Swaps in a minibinder against thioredoxin

The target is thioredoxin from Clostridium.

Target sequence: MIHLEEKDFDNEVRNYDGVVLIDFWATWCAPCKMIAPIVEALSKEITEVKFAKVDVDKNPAIANEFKIASIPTLKIFKAGEVVDTLVGFRPKEEIEALIRKHL

Starting minibinder: MSREELKREIFEEMAEKFGYMYEEVGSEETLETYAEAIDILENRDIPVAQLRQMLEFLREYLRSR

Predicted structure:
Amino acid sequence: MIHLEEKDFDNEVRNYDGVVLIDFWATWCAPCKMIAPIVEALSKEITEVKFAKVDVDKNPAIANEFKIASIPTLKIFKAGEVVDTLVGFRPKEEIEALIRKHL
Amino acid sequence: MSREELKREIFEEMAEKFGYMYEEVGSEETLETYAEAIDILENRDIPVAQLRQMLEFLREYLRSR
């Protein structure tokens, strides 16, 4: 699990050819804590995907660029472009299927 | 909704969703994470707008199979 900041975003996401799942979160967000174990479990199971987190309070420019209106939000990137967005509480299997759709 | 009503609704939704989550990834870490989430809700001074956003996230449940 990679904790992204603005300084790392270009190299880890924009200039990365593979698939990245980004978990947008904040320290005040109780539901963000609830989904963290699900995302962590997936990161250990799907090793061909880069899993990362962005703290929207520490990285407002990133949050604004991708129009993060609510958290938690999961966004799937491929070759530096957003290919899917997941909002809402979903079962682990559904999140996994969405990720694998882009592999 | 009042702040108290929002917190009550969020608490109820979190308890329900935790049940589903524990079935999927049950562990001591999952329990610790849930306790942390409850602590945030109870003890952080969270603006009403953010509480409303949390409730909407929890309620946006997609149909499971």

All structures and effects described here come from computation, and none from experiment.

Trial 1. What do R44H, Q50E and F57Q do to the starting design, our first baseline? Binder Arg44 hydrogen-bonds to the target's Thr27 backbone and joins Gln50 against target Trp28, while Phe57 rests on target Pro31, Pro72, Gly88 and Phe89. Prediction: The variant scores below the baseline and cannot be placed reliably on the target. Losing the arginine's hydrogen bond or the phenylalanine's nonpolar surface may be responsible.

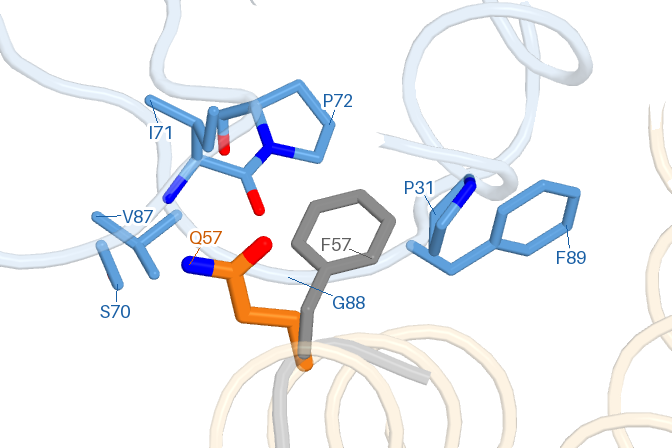
F57Q beside target Pro31, Pro72 and Phe89, with the old side chain gray, the new one orange and target residues blue. The close-ups each come from a single predicted structure, whose polar contacts are dashed; the text counts only contacts that most of the models share.

Trial 2. How does the binder respond to E36D, Q50V and M54Y? Glu36 grazes target Lys33, Gln50 touches target Trp28, and Met54 covers target Trp28, Cys29 and Pro31. Prediction: It scores about level with the baseline, which stays. Tyr54 adds target Ala30 and a hydrogen bond to the Trp28 backbone, and Asp36 settles against Lys33. Val50 hardly reaches Trp28, however, so gains and losses may cancel.

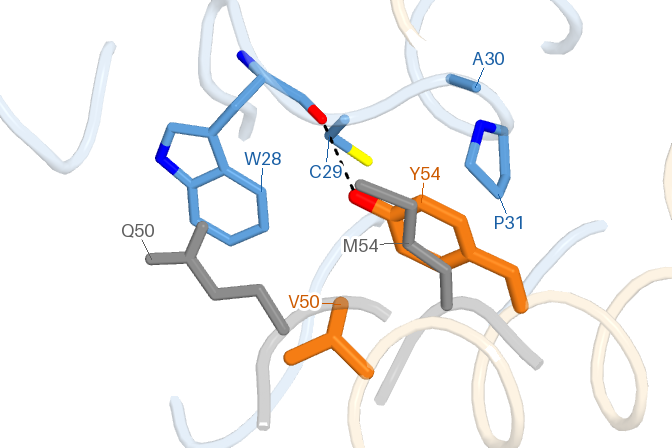
M54Y and Q50V near target Trp28, Cys29, Ala30 and Pro31.

Trial 3. What follows from E24L, F57Y and L62N? Glu24 lies against target Pro91 and Lys92 and hydrogen-bonds to the latter's backbone. Phe57 sits between target Pro31 and Phe89, and Leu62 meets target Arg90. Prediction: The swaps are predicted to impair binding, and no dependable pose emerges. Leucine cannot make the glutamate's side-chain hydrogen bond, which is one possible cause.

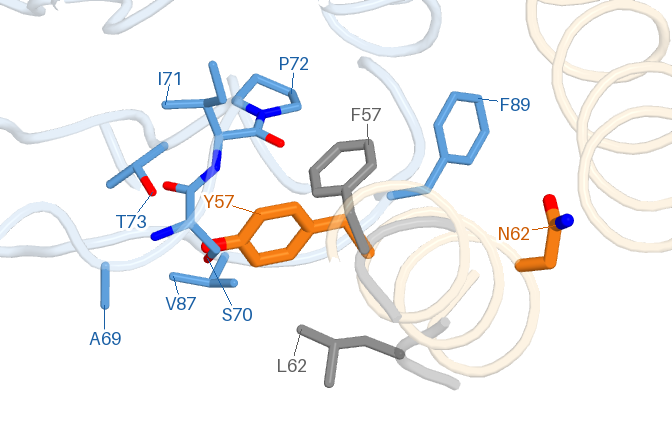
F57Y and L62N with target Ile71, Pro72, Val87 and Phe89.

Trial 4. What happens with M21Q, E24D and R44H? Met21 touches target Met34 and Ile38, while Glu24 and Arg44 bond to the target backbone at Lys92 and Thr27. Prediction: This variant is inferior by the score, and its position on the target is uncertain. Glutamine brings a polar amide to a greasy patch, and the two shorter replacements may not reach their backbone partners.

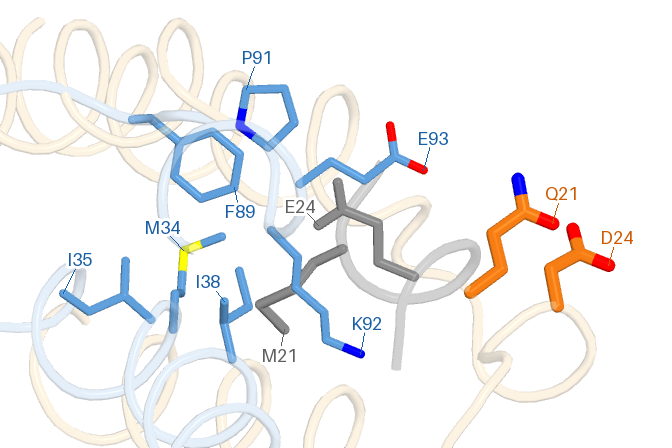
E24D and M21Q near target Met34, Ile38, Pro91 and Lys92.

Trial 5. What does Q50E do alone? Gln50, in the binder's third helix, leans on target Trp28. Prediction: Binding is expected to be essentially unchanged, and the baseline is kept. Glu50 touches the same ring, so the added charge seems tolerated. This suggests that the loss in trial 1 owed more to the other swaps.

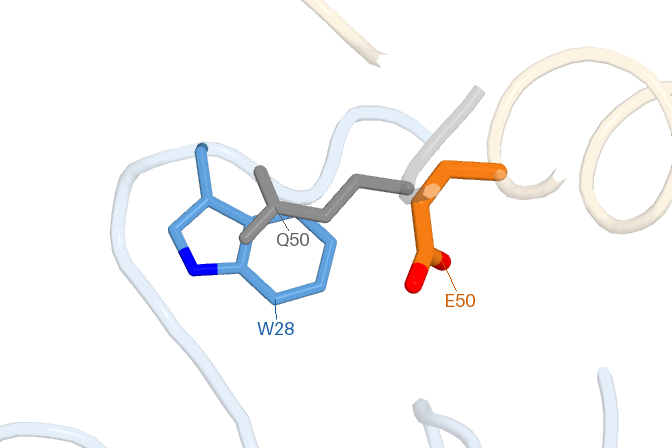
Q50E beside target Trp28.

Trial 6. How do E36Q, Q53I and L62E fare? Glu36 brushes target Lys33, Gln53 touches target Ser70 and hydrogen-bonds to the Ile71 backbone, and Leu62 contacts target Arg90. Prediction: The variant is expected to be a weaker binder, with no trustworthy pose. Isoleucine's side chain cannot hydrogen-bond and Gln36 lacks a charge to attract the lysine, but either explanation is tentative.

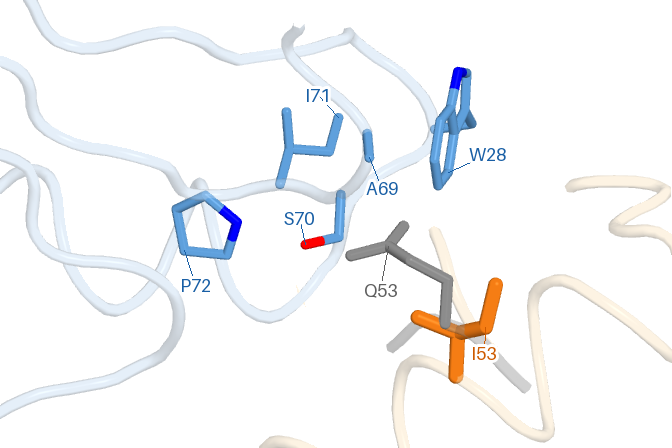
Q53I beside target Ala69, Ser70, Ile71 and Pro72.

Trial 7. What comes of F57M, E60D and S64I? Phe57 contacts target Pro31, Pro72, Gly88 and Phe89, Glu60 shares a backbone hydrogen bond with that Phe89, and Ser64 has no consistent partner. Prediction: The variant scores far above the baseline and replaces it. Met57 lies along target Ser70, Ile71, Pro72, Val87 and Gly88 and takes over the backbone bond to Phe89. Asp60 only skims target Arg90, and Ile64 reaches target Glu94. A flexible chain may follow this groove better than a rigid ring, though no swap can be credited separately.

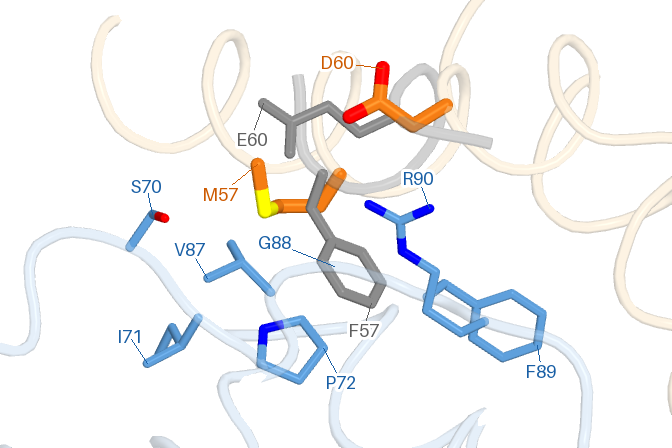
F57M and E60D with target Ser70 to Pro72 and Val87 to Arg90.

Trial 8. What is the effect of K17M? Lys17, in the binder's first helix, rests against target Phe89. Prediction: The swap is predicted to strengthen binding and is carried forward. Met17 touches both target Phe89 and Met34, probably because an uncharged chain suits their nonpolar surfaces better than lysine does. The gain comes even though binder Gln53 and Met57 lose their hydrogen bonds to the target backbone.

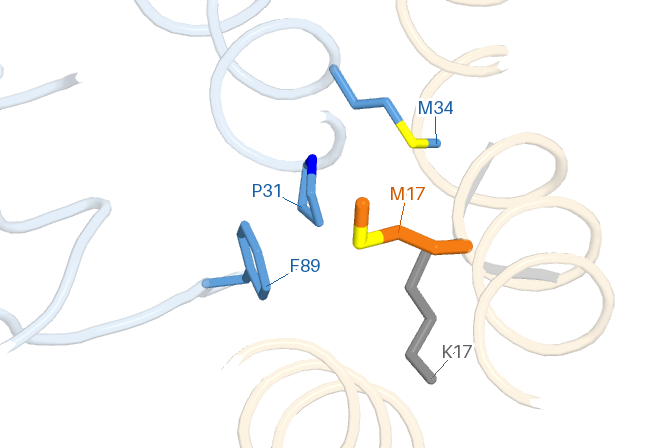
K17M among target Pro31, Met34 and Phe89.

Trial 9. What does M57Q change? Met57 now touches target Ser70, Ile71, Val87, Gly88 and Phe89. Prediction: The score hardly moves, so methionine stays. Gln57 hydrogen-bonds to target Ser70 and the Ile71 backbone while keeping Gly88 and Phe89. These bonds may make up for lost nonpolar contact, suggesting that the groove accepts either kind of long, unbranched chain.

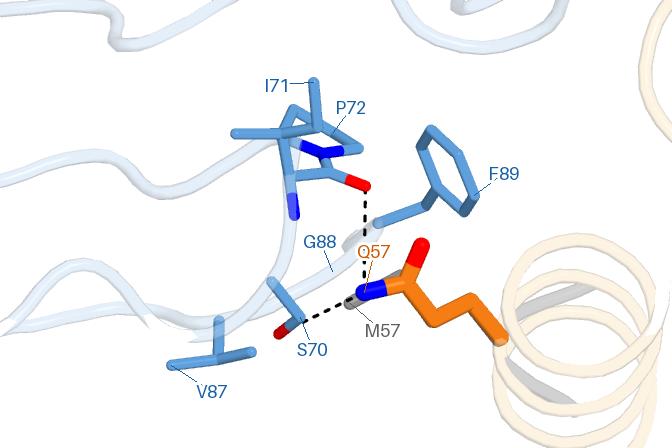
M57Q between target Ser70, Ile71, Gly88 and Phe89.

Trial 10. Where do M21F, L41V and Q50N lead? Met21 nestles against target Met34, Ile35 and Ile38, Leu41 just reaches target Ala30, and Gln50 meets target Trp28. Prediction: Together they are predicted to impair binding severely. Val41 and Asn50 keep the old contacts, but Phe21 trades target Ile35 and Ile38 for Phe89, and binder Glu24 comes away from target Ile38, Pro91 and Lys92. The ring may be wedging the first helix out of place.

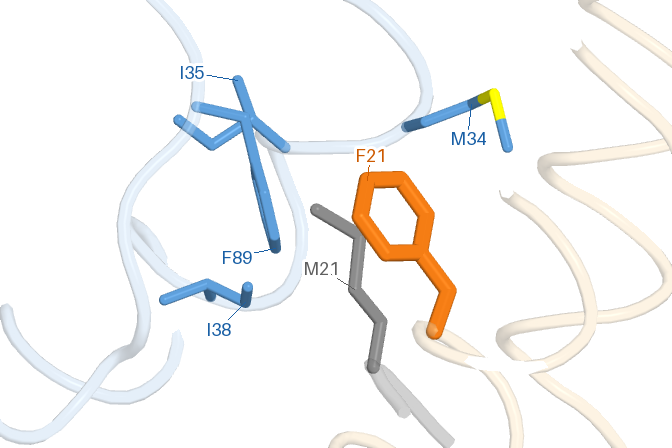
M21F with target Met34, Ile35, Ile38 and Phe89.

Trial 11. What results from M17L, L41F and I64M? Met17 spans target Met34 and Phe89, Leu41 lies at the edge of target Ala30, and Ile64 contacts target Arg90 and Pro91. Prediction: The variant is far inferior by the score and has no reliable docked position. All three positions stay nonpolar, so shape is the likely problem, perhaps leucine's shorter reach or the added bulk at 41.

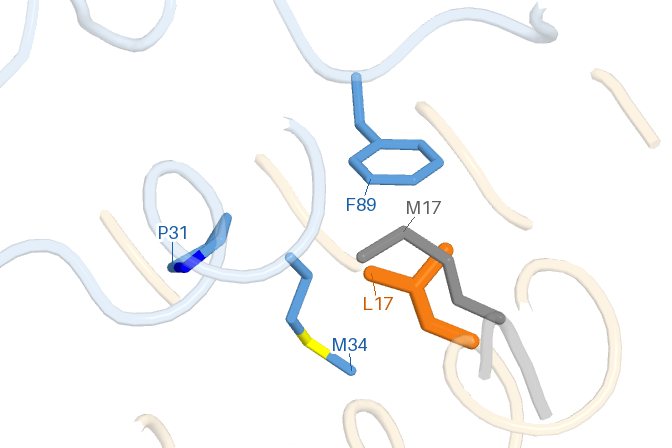
M17L near target Pro31, Met34 and Phe89.

Trial 12. How does the design take M17L, M21F and R65E? The two methionines share target Met34, with Met17 also on target Phe89 and Met21 on Ile35 and Ile38. The terminal Arg65 touches target Pro91. Prediction: A much weaker binder is expected, and its placement is unresolved. M17L and M21F each appeared in an earlier large loss, which casts suspicion on both without isolating either.

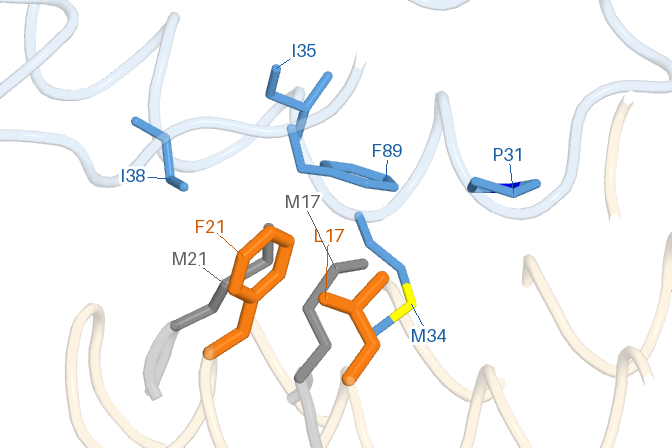
M21F and M17L around target Met34, Ile38 and Phe89.

Trial 13. What about M14I, E24W and V25F? Met14 touches target Ala30 and Met34. Glu24 bonds to the target's Lys92 backbone beside Ile38 and Pro91, and Val25 contacts target Ile38, Ala41 and Lys92. Prediction: The variant scores far below the baseline, with no convincing pose. Two adjacent rings could crowd this end of the interface, and the glutamate's hydrogen-bond acceptor is gone.

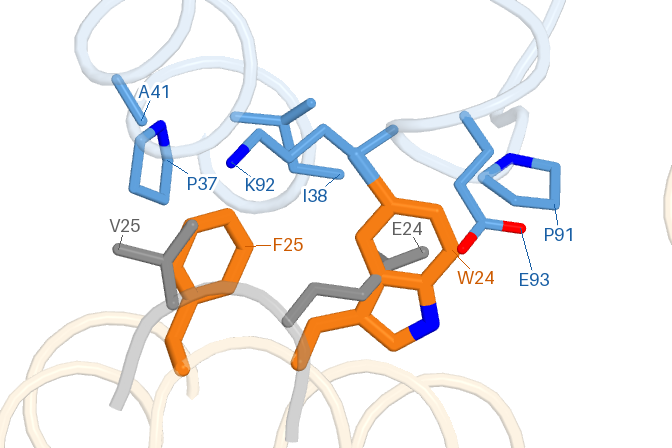
E24W and V25F near target Ile38, Ala41, Pro91 and Lys92.

Trial 14. What does T33I do by itself? Thr33, in the binder's second helix, sits on target Pro37. Prediction: The swap is predicted to weaken binding. Ile33 keeps Pro37 and adds target Lys33, while binder Val25 shifts from target Ala41 to Pro37 and binder Ala37 leaves target Met34. These contacts give no clear explanation, though a small polar residue may suit this spot better.

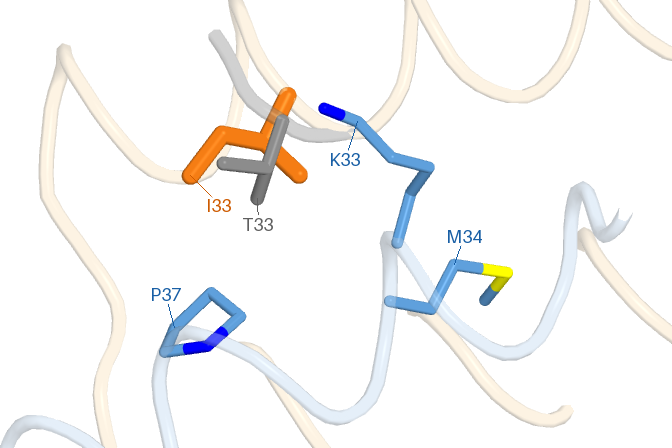
T33I beside target Lys33, Met34 and Pro37.

Trial 15. How do T33V, Y34I and M54L turn out? Binder Thr33 touches target Pro37, binder Tyr34 lies on target Met34, and Met54 covers target Trp28, Cys29 and Pro31. Prediction: By the score the variant is much inferior, and it cannot be docked with confidence. Threonine's hydroxyl is again removed, and losing the tyrosine ring may uncover target Met34, but the cause is unresolved.

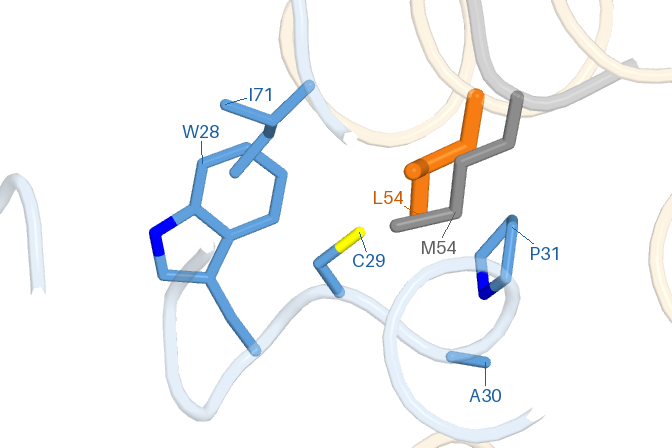
M54L with target Trp28, Cys29, Ala30 and Pro31.

Trial 16. What do M21W, Q50M and M57V bring? Met21 contacts target Met34, Ile35 and Ile38, Gln50 touches target Trp28, and Met57 stretches from target Ser70 and Ile71 to Phe89. Prediction: They are predicted to weaken binding greatly. Met50 keeps Trp28 and Trp21 hydrogen-bonds to the target's Met34 backbone, but Val57 loses Ser70, Ile71 and Val87. Binder Glu24 also ends up near the like charge of target Glu93. Too much bulk at 21 and too little reach at 57 are plausible causes.

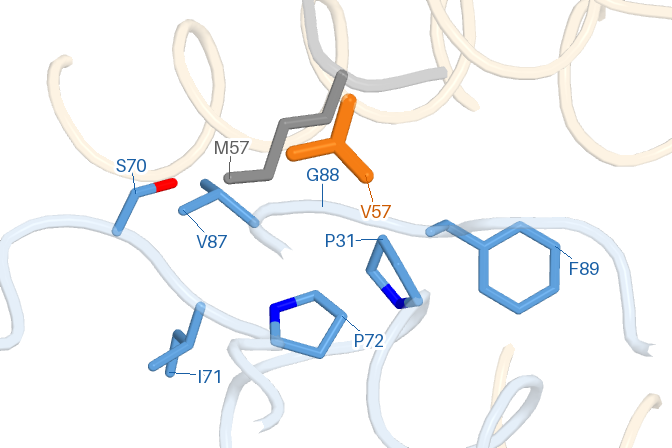
M57V among target Pro31, Ser70, Ile71, Gly88 and Phe89.

Trial 17. What is the outcome of M21I, R44Y and M54E? Met21 touches target Met34, Ile35 and Ile38, Arg44 hydrogen-bonds to target Thr27 and rests on Trp28, and Met54 meets target Trp28, Cys29 and Pro31. Prediction: The variant is superior by the score and becomes the baseline. Ile21 retains Met34 and Ile38, Tyr44 lies on Trp28 without the Thr27 bonds, and Glu54 touches only Pro31. The reduced contacts do not explain the gain, although a compact residue at 21 or a ring against the tryptophan could help.

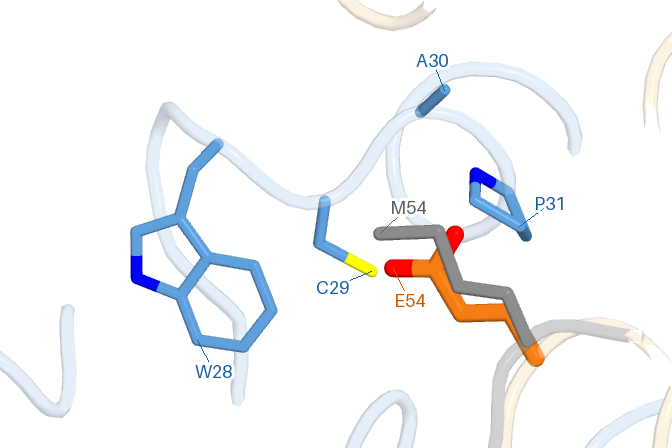
M54E near target Trp28, Cys29, Ala30 and Pro31.

Trial 18. What happens on making I21F, E36G and Y61F? Ile21 sits on target Met34 and Ile38, Glu36 forms a salt bridge with target Lys33, and Tyr61 lies along target Phe89, Arg90 and Pro91. Prediction: The variant scores far below the baseline and lacks a credible pose. A ring at 21 again accompanies a large loss, but glycine also removes the salt bridge and may loosen the second helix.

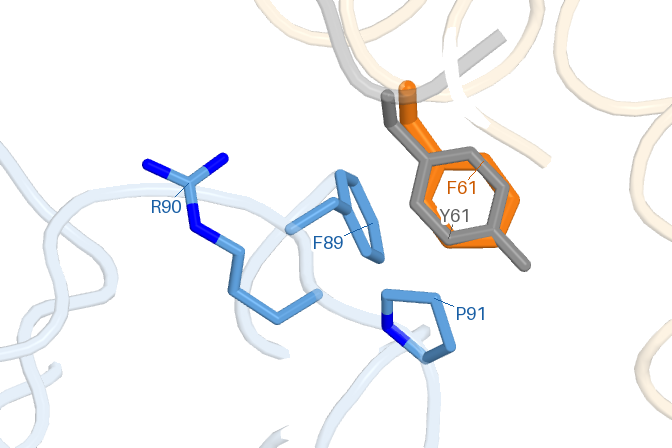
Y61F beside target Phe89, Arg90 and Pro91.

The best design is that of trial 17, which carries K17M, M21I, R44Y, M54E, F57M, E60D and S64I. It scores far above the start, and its interface is modelled with confidence.

Final sequence: MSREELKREIFEEMAEMFGYIYEEVGSEETLETYAEAIDILENYDIPVAQLRQELEMLRDYLRIR

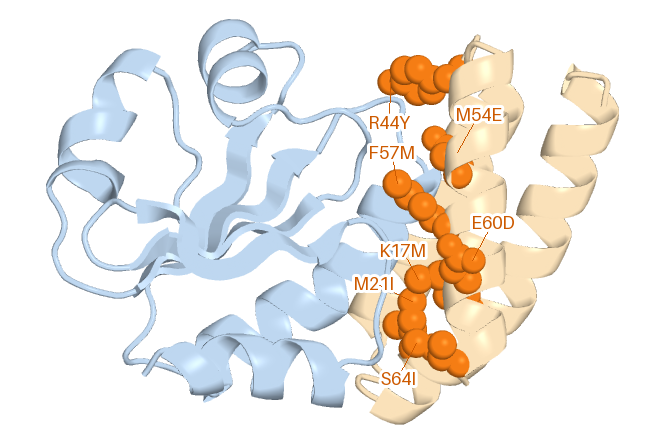
The final complex, with the target pale blue, the binder pale orange and side chains that differ from the start as orange spheres.

The predictions favor a binder that covers the target's Met34, Ile38 and Phe89 with nonaromatic, nonpolar side chains at 17 and 21. Methionine at 17 is the one swap to give a gain on its own, and isoleucine or methionine fits at 21. Position 57 appears to need a long, flexible chain, methionine or glutamine, running from target Ser70 to Phe89. Tyr44 and glutamine or glutamate at 50 suit target Trp28, while Tyr61 and Ile64 cover target Pro91. At the edges, the favored design keeps Glu24 for the target's Lys92 backbone, Glu36 for target Lys33 and the small Thr33 on target Pro37.

The predictions argue against isoleucine at 33. They also disfavor rings at 21, leucine at 17, valine at 57 and replacing Glu24, although these were tried only alongside other swaps.